# Side-chain changes in an antibody Fv against a MerR family regulator

The target is a MerR family transcriptional regulator from Scytonemataceae.

Target sequence: MGKFMWKVAEFGELVGVSCSTLRRWEREKKLIPERTLGNQRIYTEEHLGIARNLKGGKVPSRVIKGRLKTLRL

Starting Fv, with its heavy chain (HC) and light chain (LC) each numbered sequentially: VH: EVQLVESGGGLVQPGGSLRLSCAASGFTLSIYLIHWVRQAPGKGLEWVAYIYTKKGFISYADSVKGRFTISADTSKNTAYLQMNSLRAEDTAVYYCARDKDNEGKYNEMAYWGQGTLVTVSS VL: DIQMTQSPSSLSASVGDRVTITCRASQSVLKGLAWYQQKPGKAPKLLIYSASSLQSGVPSRFSGSRSGTDFTLTISSLQPEDFATYYCQQAVVSPYTFGQGTKVEIK

A model of the two together, with the target as the first chain:
């Protein structure tokens, strides 16, 4: 695990949301993590900024990994 | 042997500018986070900024945003802190520090320079 | 920003005493908590990284622990050379904030 990379449980704790919330955000395409070869979710520092905004209810709830580049403003 | 050496401190008037250098030896600067941390006389440690040249990441403390600029010159294995619009409260010993490792998830500062004193006084 | 609150701000103890310093993070920092020792006129020295791991070259009388957002530095048997100020630092997200410090004075 490199610099600024977190697994789903670590990232949930860091943001203050449940793992199920993070999985829901992925399903809703609001925040799409990177994946390991073993298909584990990996969140980055870029995702942290997005997640904090999603938790706070601010726009850019439209920002999604994969479509993050389309919505990143 | 990992070594960091700060230079460029001195006496400057409020509103003035200084450029600090952090010369690194014994490791490749660009693959580690390099931090600036300051300590006002008789006070605690205050994180100022980091640069992570490998990924192009930079971050600043709110107290210095817009006034200070961190940079690095990989050919000289040296980081810099450009300090503009200096204020009396910027008076401190300025340390540069390197993270413990370049692969871990936490940014603990294992290697420190000796510090360079910046005094902002009229 | 994550606030790091240390206590006590200072303490006096005798050689051989067990000394405990605490640090509380305002939100989760996972295990990303470091402890530093600083002696007058010198740069800080890393003692403990990742909440509980002992840095190379640091005496085994130093230890760190975590319970949620509460962190503890313990010196099991205080030595004369342990006179210093101790800082915690959260190491998970910038700004990498420090606690305000705990000055340990030897009687």
């Amino acid at each position: 695990m490199g610099k600024f990379m977190w697994k789903v449980a670590e990232f949930g704790e860091l943001v203050g949301v449940s793992c199920s919330t993070l999985r829901r955000w992925e399903r809703e395409k609001k925040l799409i993590p990177e994946r390991t070869l073993g298909n584990q979710r990996i969140y980055t520092e870029e995702h942290l900024g997005i997640a904090r905004n999603l938790k706070g209810g601010k726009v850019p709830s439209r920002v999604i990994k994969g479509r993050l580049k389309t919505l990143r403003l | 042997e990992v070594q960091l050496v700060e230079s460029g401190g001195g006496l400057v008037q409020p509103g003035g500018s200084l450029r600090l250098s952090c010369a690194a030896s014994g490791f490749t600067l660009s693959i580690y986070l390099i931090h600036w941390v300051r300590q006002a006389p008789g006070k605690g440690l205050e994180w100022v900024a980091y640069i992570y040249t490998k990924k192009g990441f930079i971050s600043y403390a709110d107290s210095v945003k817009g006034r200070f600029t961190i940079s690095a010159d990989t050919s000289k294995n040296t980081a810099y802190l450009q300090m503009n619009s200096l204020r009396a409260e910027d008076t401190a010993v300025y340390y540069c520090a390197r993270d413990k490792d370049n692969e871990g998830k936490y940014n603990e500062m294992a290697y420190w320079g000796q510090g360079t004193l910046v005094t902002v006084s009229s | 920003d994550i606030q790091m609150t240390q206590s006590p701000s200072s303490l006096s103890a005798s050689v051989g005493d067990r000394v405990t310093i605490t640090c509380r993070a305002s939100q989760s920092v996972l295990k990303g908590l470091a402890w530093y020792q600083q002696k007058p006129g010198k740069a800080p020295k890393l003692l403990i990284y990742s909440a509980s791991s002992l840095q190379s070259g640091v005496p085994s009388r130093f230890s760190g622990s975590r319970s949620g957002t509460d962190f503890t530095l313990t010196i099991s048997s205080l030595q004369p050379e342990d006179f210093a100020t101790y800082y915690c630092q959260q190491a998970v997200v910038s700004p990498y904030t420090f606690g305000q410090g705990t000055k340990v004075e030897i009687k």

All structures and outcomes are computed rather than measured, with each gain or loss in binding reflecting how a structure prediction model rates that variant's interface.

## Trial 1: LC L30G and V93I

In the starting design, which serves as the template, LC L30 lies against target E10 and E13, and LC V93 against target W6 and L48. LC L30G removes the first side chain, while LC V93I enlarges the second by one carbon.

Together the changes are predicted to diminish binding, and neither is kept. The variant cannot be placed reliably on the target, so its contacts are unknown. Glycine may cost packing and loosen CDR-L1, but its effect cannot be separated from that of isoleucine.

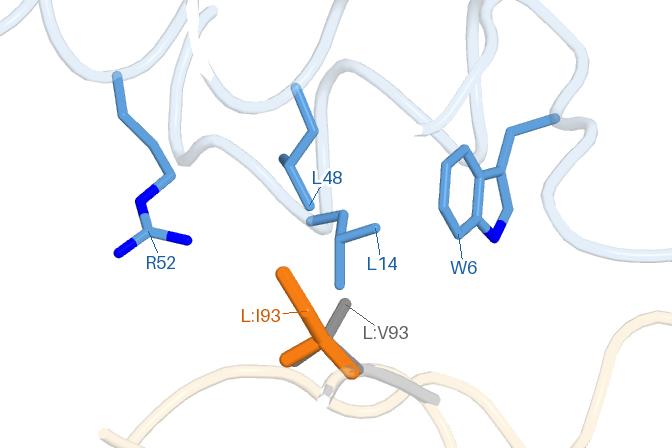
LC V93I with the variant laid onto the template's pose, showing the old side chain in gray, the new one in orange and target W6, L14, L48 and R52 in blue. In every panel, a dashed line is a polar contact in that particular model; only those that persist from model to model count as bonds in the text.

## Trial 2: HC E103Y

HC E103, in CDR-H3, only grazes target M1, G2 and K3. HC E103Y exchanges its acidic group for an aromatic ring.

The change is predicted to be harmless but brings no advantage, so the template retains glutamate. Tyrosine brushes the same residues just as lightly, and a salt bridge appears between HC D101 and target K3 without evident benefit. HC position 103 probably lies too near the edge of the interface to matter much.

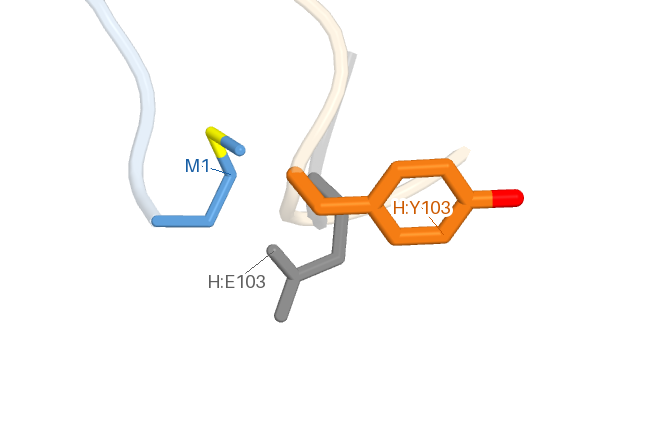
HC E103Y beside target M1.

## Trial 3: HC K105R and LC L30Y

HC K105R alters a CDR-H3 lysine that forms a salt bridge with target E10. LC L30Y replaces the leucine resting on target E10 and E13.

This variant comes out behind in the prediction and is set aside. No dependable bound arrangement emerges to explain why. Arginine preserves the positive charge, so the shape or bulk of either new side chain is a plausible cause.

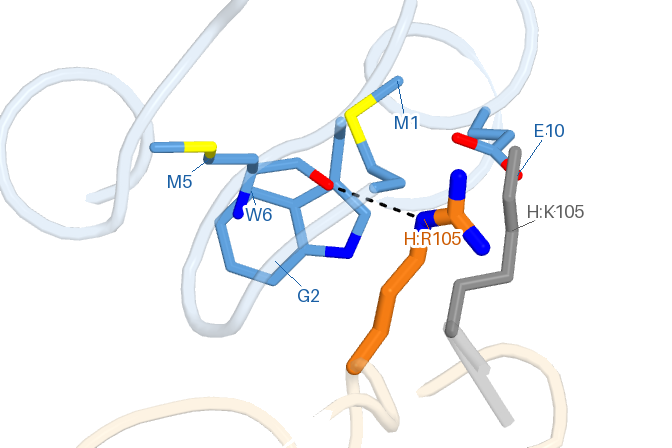
HC K105R with target M1, G2, M5, W6 and E10.

## Trial 4: HC Y50F

HC Y50, in CDR-H2, sits against target F4. HC Y50F removes its hydroxyl and leaves the ring intact.

The modelled interaction gets stronger, and the variant becomes the template. The Fv shifts on the target, with HC F50 touching target V63 as well as F4. A wholly nonpolar ring may suit these hydrophobic neighbours because burying a hydroxyl without a partner is costly, although the shift itself could also contribute.

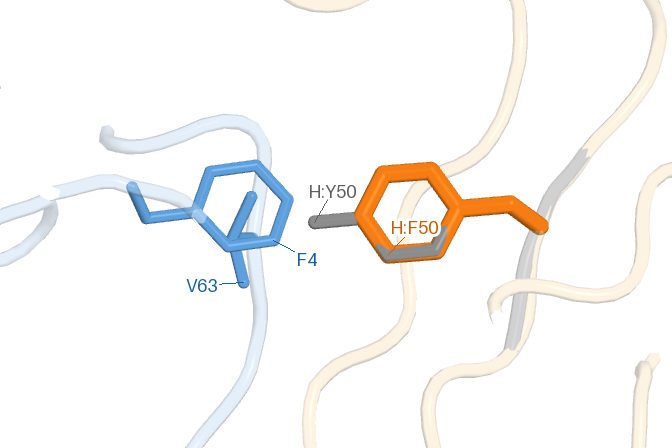
HC Y50F with target F4 and V63, the earlier binder laid onto the variant's pose.

## Trial 5: HC F57R and K105H

HC F57, also in CDR-H2, now contacts target F4, V63 and K65, while HC K105 still pairs with target E10. HC F57R introduces a positive charge, and HC K105H substitutes a shorter, mostly neutral side chain.

Predicted binding is essentially unchanged, and the template stands. In a shifted pose, HC R57 stays against target F4 and trades the other two contacts for a salt bridge with target E45. HC H105 gives up the lysine's salt bridge, but rests on target M1 and hydrogen bonds to the backbone of target M5. The gains and losses may roughly cancel.

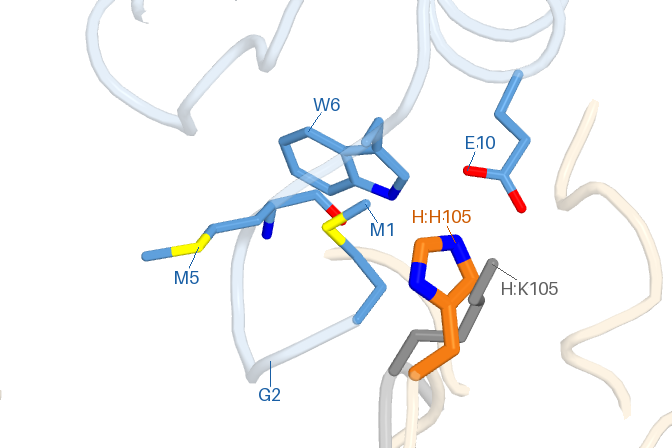
HC K105H with target M1, G2, M5, W6 and E10.

## Trial 6: HC I31S, Y52W, F57R and K105H

HC F57R and K105H return, again replacing the ring against target F4, V63 and K65 and the lysine paired with target E10. They are joined by HC I31S, at a CDR-H1 position with no consistent target contact, and HC Y52W, which enlarges a CDR-H2 ring lying on target K3 and F4.

The combination is predicted to boost binding, and all four changes enter the template. The pose moves, and LC V92 gains contact with target W6. HC S31 remains unengaged, HC W52 covers target K3 and F4, and HC R57 touches target F4 while pairing with E45. HC H105 lies on target M1 and hydrogen bonds to target E10 and the G2 backbone.

Comparison with trial 5 points to HC I31S or Y52W, possibly acting with the other two changes. Tryptophan is the likelier contributor, since its broad ring meets the target directly, but it is not tested alone.

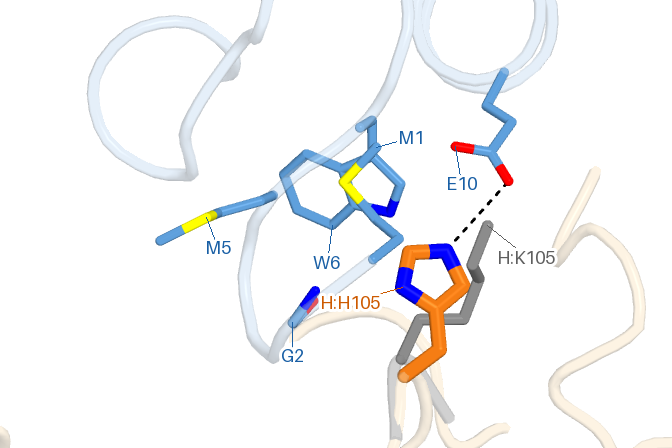
HC K105H in the four-change variant, with target M1, G2, M5, W6 and E10.

## Trial 7: LC V93L and S94N

In CDR-L3, LC V93 contacts target W6 and L48, and LC S94 scarcely reaches target E45. LC V93L and S94N lengthen both side chains.

The pair comes out ahead in the prediction and is carried forward. LC L93 keeps the same two partners, and LC N94 forms a hydrogen bond with target E45. Leucine may fill the hydrophobic patch more completely, or the new polar contact may help; this trial alone cannot distinguish the two.

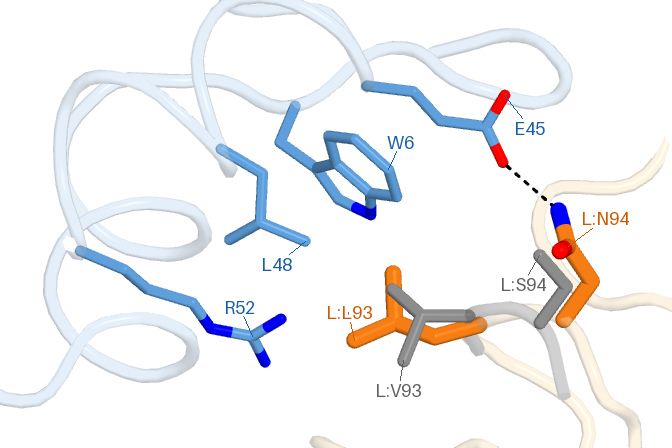
LC V93L and S94N with target W6, E45, L48 and R52.

## Trial 8: HC D101W

HC D101, in CDR-H3, hydrogen bonds through its backbone to target K3. HC D101W puts a large aromatic group in place of its small acidic one.

The modelled interaction gets much weaker, so aspartate stays. The variant has no trustworthy pose from which to read contacts. Although tryptophan could in principle make the same backbone bond, its bulk may distort the loop, and the change removes negative charge near the target lysine.

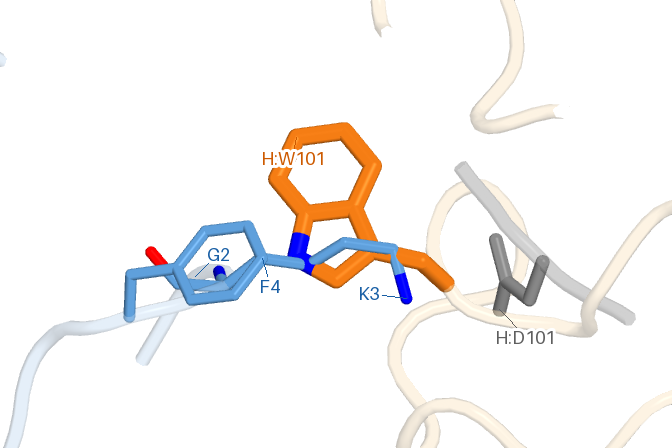
HC D101W with target G2, K3 and F4, the variant laid onto the template's pose.

## Trial 9: HC E103Q and LC L30F

HC E103Q neutralises a residue in marginal contact with target M1 and G2. LC L30F places a ring where leucine now fits against target E10, E13 and L14.

These changes are predicted to be very harmful and are discarded. HC Q103 remains as peripheral as the glutamate, whereas LC F30 keeps target E10 and E13 but loses L14. Given the tolerance of HC position 103 in trial 2, suspicion falls on the rigid phenylalanine ring, though the paired changes leave this unproven.

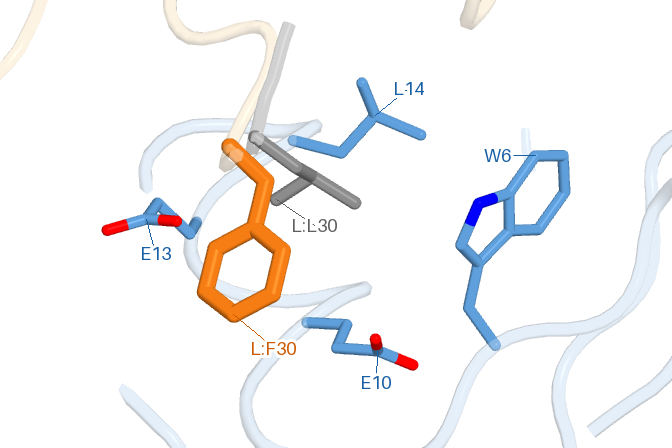
LC L30F with target W6, E10, E13 and L14.

## Trial 10: HC L33M and LC S28G

HC L33, in CDR-H1, lies against target K3 and F4, and LC S28, in CDR-L1, touches and hydrogen bonds to target E13. HC L33M supplies a more flexible, unbranched side chain, while LC S28G removes one altogether.

The two are predicted to be helpful together, and both join the template. HC M33 keeps the leucine's partners, and LC G28 only skims target E13 and L14. Elsewhere, the backbone of LC L30 gains a hydrogen bond to target E13, and HC F50 loses its packing against target F4. These exchanges do not clearly explain the result. Glycine may let its loop settle closer, or methionine may adapt better to the surface.

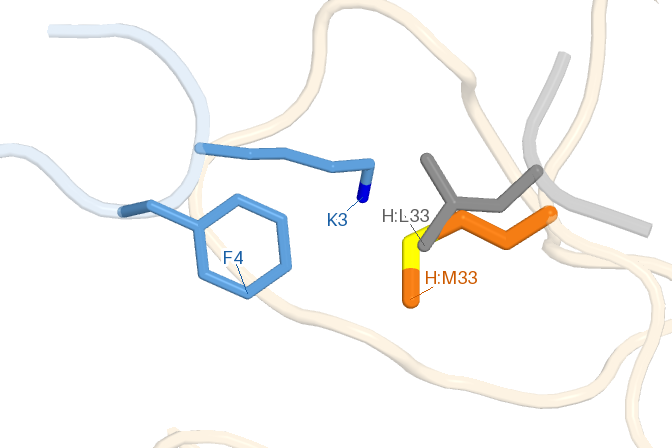
HC L33M with target K3 and F4.

## Trial 11: LC L30H and L93F

LC L30H and L93F turn two leucines into aromatic residues. LC L30 contacts target E10, E13 and L14, with its backbone bonded to E13, while LC L93 now spans target W6, L14 and L48.

The variant falls far behind in the prediction, and both leucines remain. Its position on the target is too uncertain to assign contacts. Flat rings may fit poorly around target L14 where branched aliphatic side chains sit comfortably, but either change could be responsible.

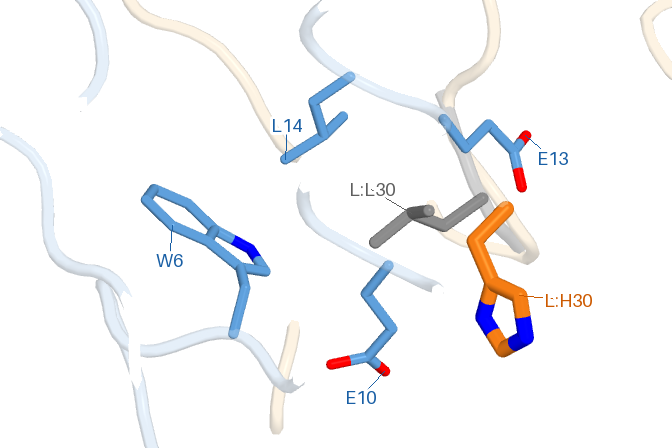
LC L30H with target W6, E10, E13 and L14, the variant laid onto the template's pose.

## Trial 12: HC R57F and N107T

HC R57F restores phenylalanine where arginine touches target F4 and pairs with target E45. HC N107T shortens a CDR-H3 residue that hydrogen bonds to target K3.

The changes are predicted to diminish binding sharply and are not adopted. HC F57 still meets target F4 but cannot form the salt bridge, and HC T107 hardly reaches target K3. Packing also disappears between HC M33 and target F4, LC V92 and target W6, and LC L93 and target L14. One or both polar contacts may therefore help to seat the whole Fv.

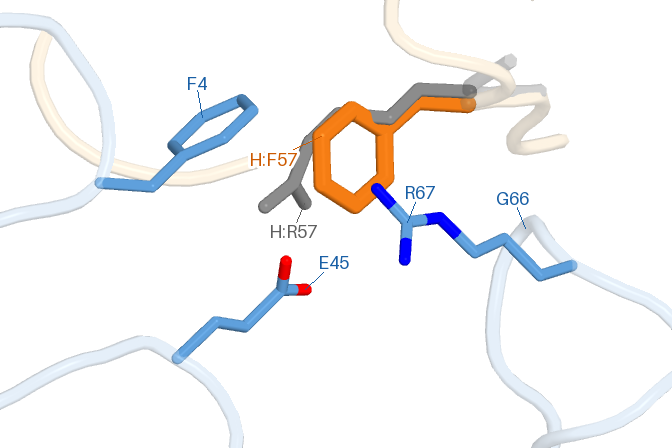
HC R57F with target F4, E45, G66 and R67, the earlier binder laid onto the variant's pose.

## Trial 13: LC N94S

In the current template, LC N94 makes only glancing contact with target E45. LC N94S returns it to the starting serine.

The modelled interaction holds about steady, and the template keeps asparagine. LC S94 has no persistent target contact, and LC L93 loses its packing against target L14. Asparagine thus appears dispensable here, which suggests that leucine mattered more in trial 7.

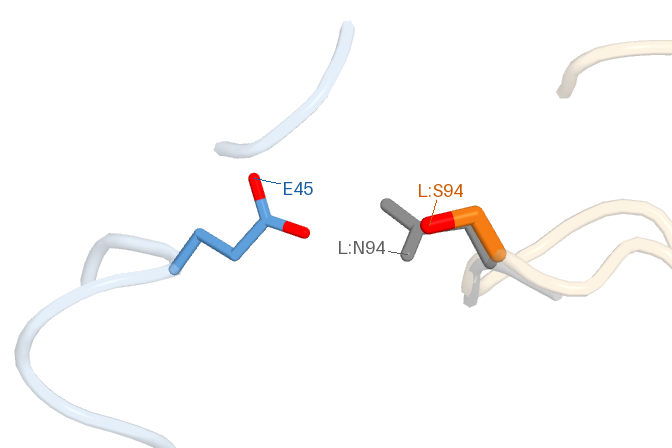
LC N94S beside target E45.

## Trial 14: HC H105G and LC L93V

HC H105 rests on target M1 and E10, and hydrogen bonds to that glutamate and to the backbone of target M1 and G2. HC H105G removes its side chain, while LC L93V shortens the leucine on target W6, L14 and L48.

A large loss of binding is predicted, leaving the template as it is. HC G105 makes none of those hydrogen bonds and merely brushes target M1 and K3. LC V93 retains target W6 and L48 but not L14, and HC M33 comes away from target K3. Losing the histidine's network is probably costly, although the shorter LC side chain may share the blame.

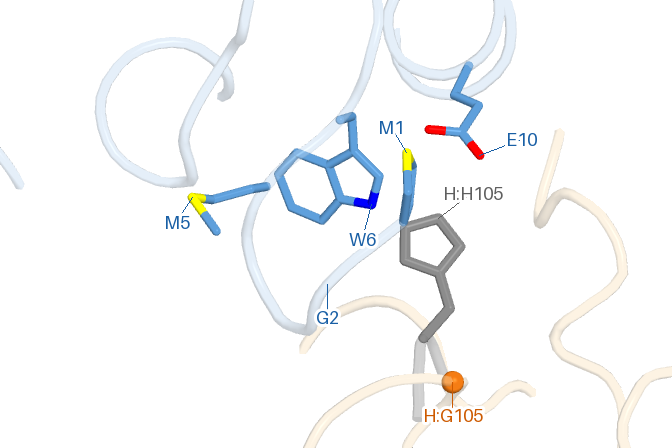
HC H105G with target M1, G2, M5, W6 and E10.

## Trial 15: LC L93A

LC L93A trims the leucine that contacts target W6, L14 and L48 to a methyl group.

On its own, this change is predicted to be highly harmful, and leucine is retained. LC A93 only grazes target L48 and R52, and LC L30 also loses contact with target L14. Alanine appears too small to cover the hydrophobic patch, and the gap may unsettle neighbouring packing.

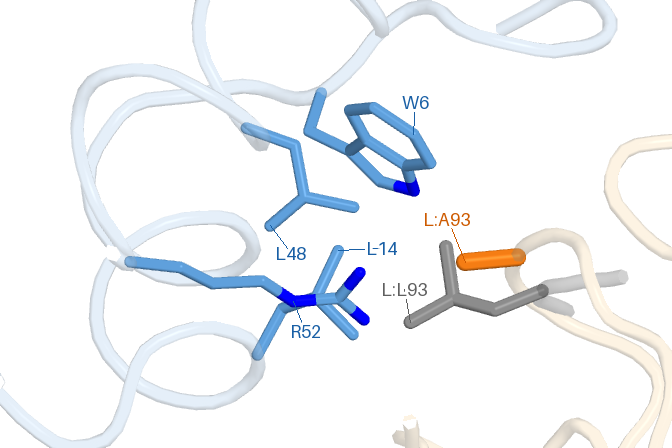
LC L93A with target W6, L14, L48 and R52.

## The accumulated changes

The best design overall is the template from trial 10, which carries HC I31S, L33M, Y50F, Y52W, F57R and K105H with LC S28G, V93L and S94N. It comes out far ahead of the starting design in the prediction, and its interface is modelled with confidence.

Final sequence: VH: EVQLVESGGGLVQPGGSLRLSCAASGFTLSSYMIHWVRQAPGKGLEWVAFIWTKKGRISYADSVKGRFTISADTSKNTAYLQMNSLRAEDTAVYYCARDKDNEGHYNEMAYWGQGTLVTVSS VL: DIQMTQSPSSLSASVGDRVTITCRASQGVLKGLAWYQQKPGKAPKLLIYSASSLQSGVPSRFSGSRSGTDFTLTISSLQPEDFATYYCQQAVLNPYTFGQGTKVEIK

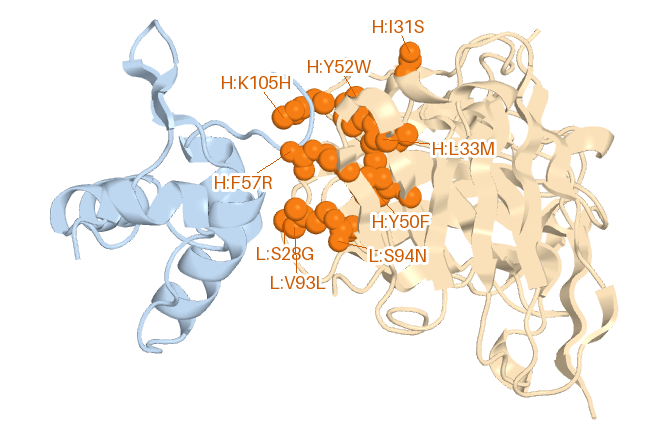
The whole final complex, with the target in pale blue, the binder in pale orange and the side chains that differ from the start as orange spheres.

## What the predictions favor

The predictions favor an HC that grips the target's N-terminal segment. Around target K3, this means an acid at HC D99 and hydrogen bonds from HC N107 and the backbones of HC D101 and Y106. Flexible HC M33 and aromatic HC W52 cover target K3 and F4. HC H105 offers a hydrogen-bonding ring to target M1, G2 and E10, and HC R57 supplies a positive charge for target E45, although these two improve the prediction only alongside other changes.

On the LC, aliphatic packing is favored: LC V92 and L93 on the patch formed by target W6, L14 and L48, and LC L30 against target E10, E13 and L14. Framework residue LC R66 adds a salt bridge to target E13. HC position 103 and LC position 94 appear more tolerant.

The clearest things to avoid, each tested singly, are tryptophan at HC position 101 and alanine at LC position 93. Paired changes also argue, less directly, against glycine or aromatic rings at LC position 30 and against stripping the polar contacts from HC positions 57, 105 and 107.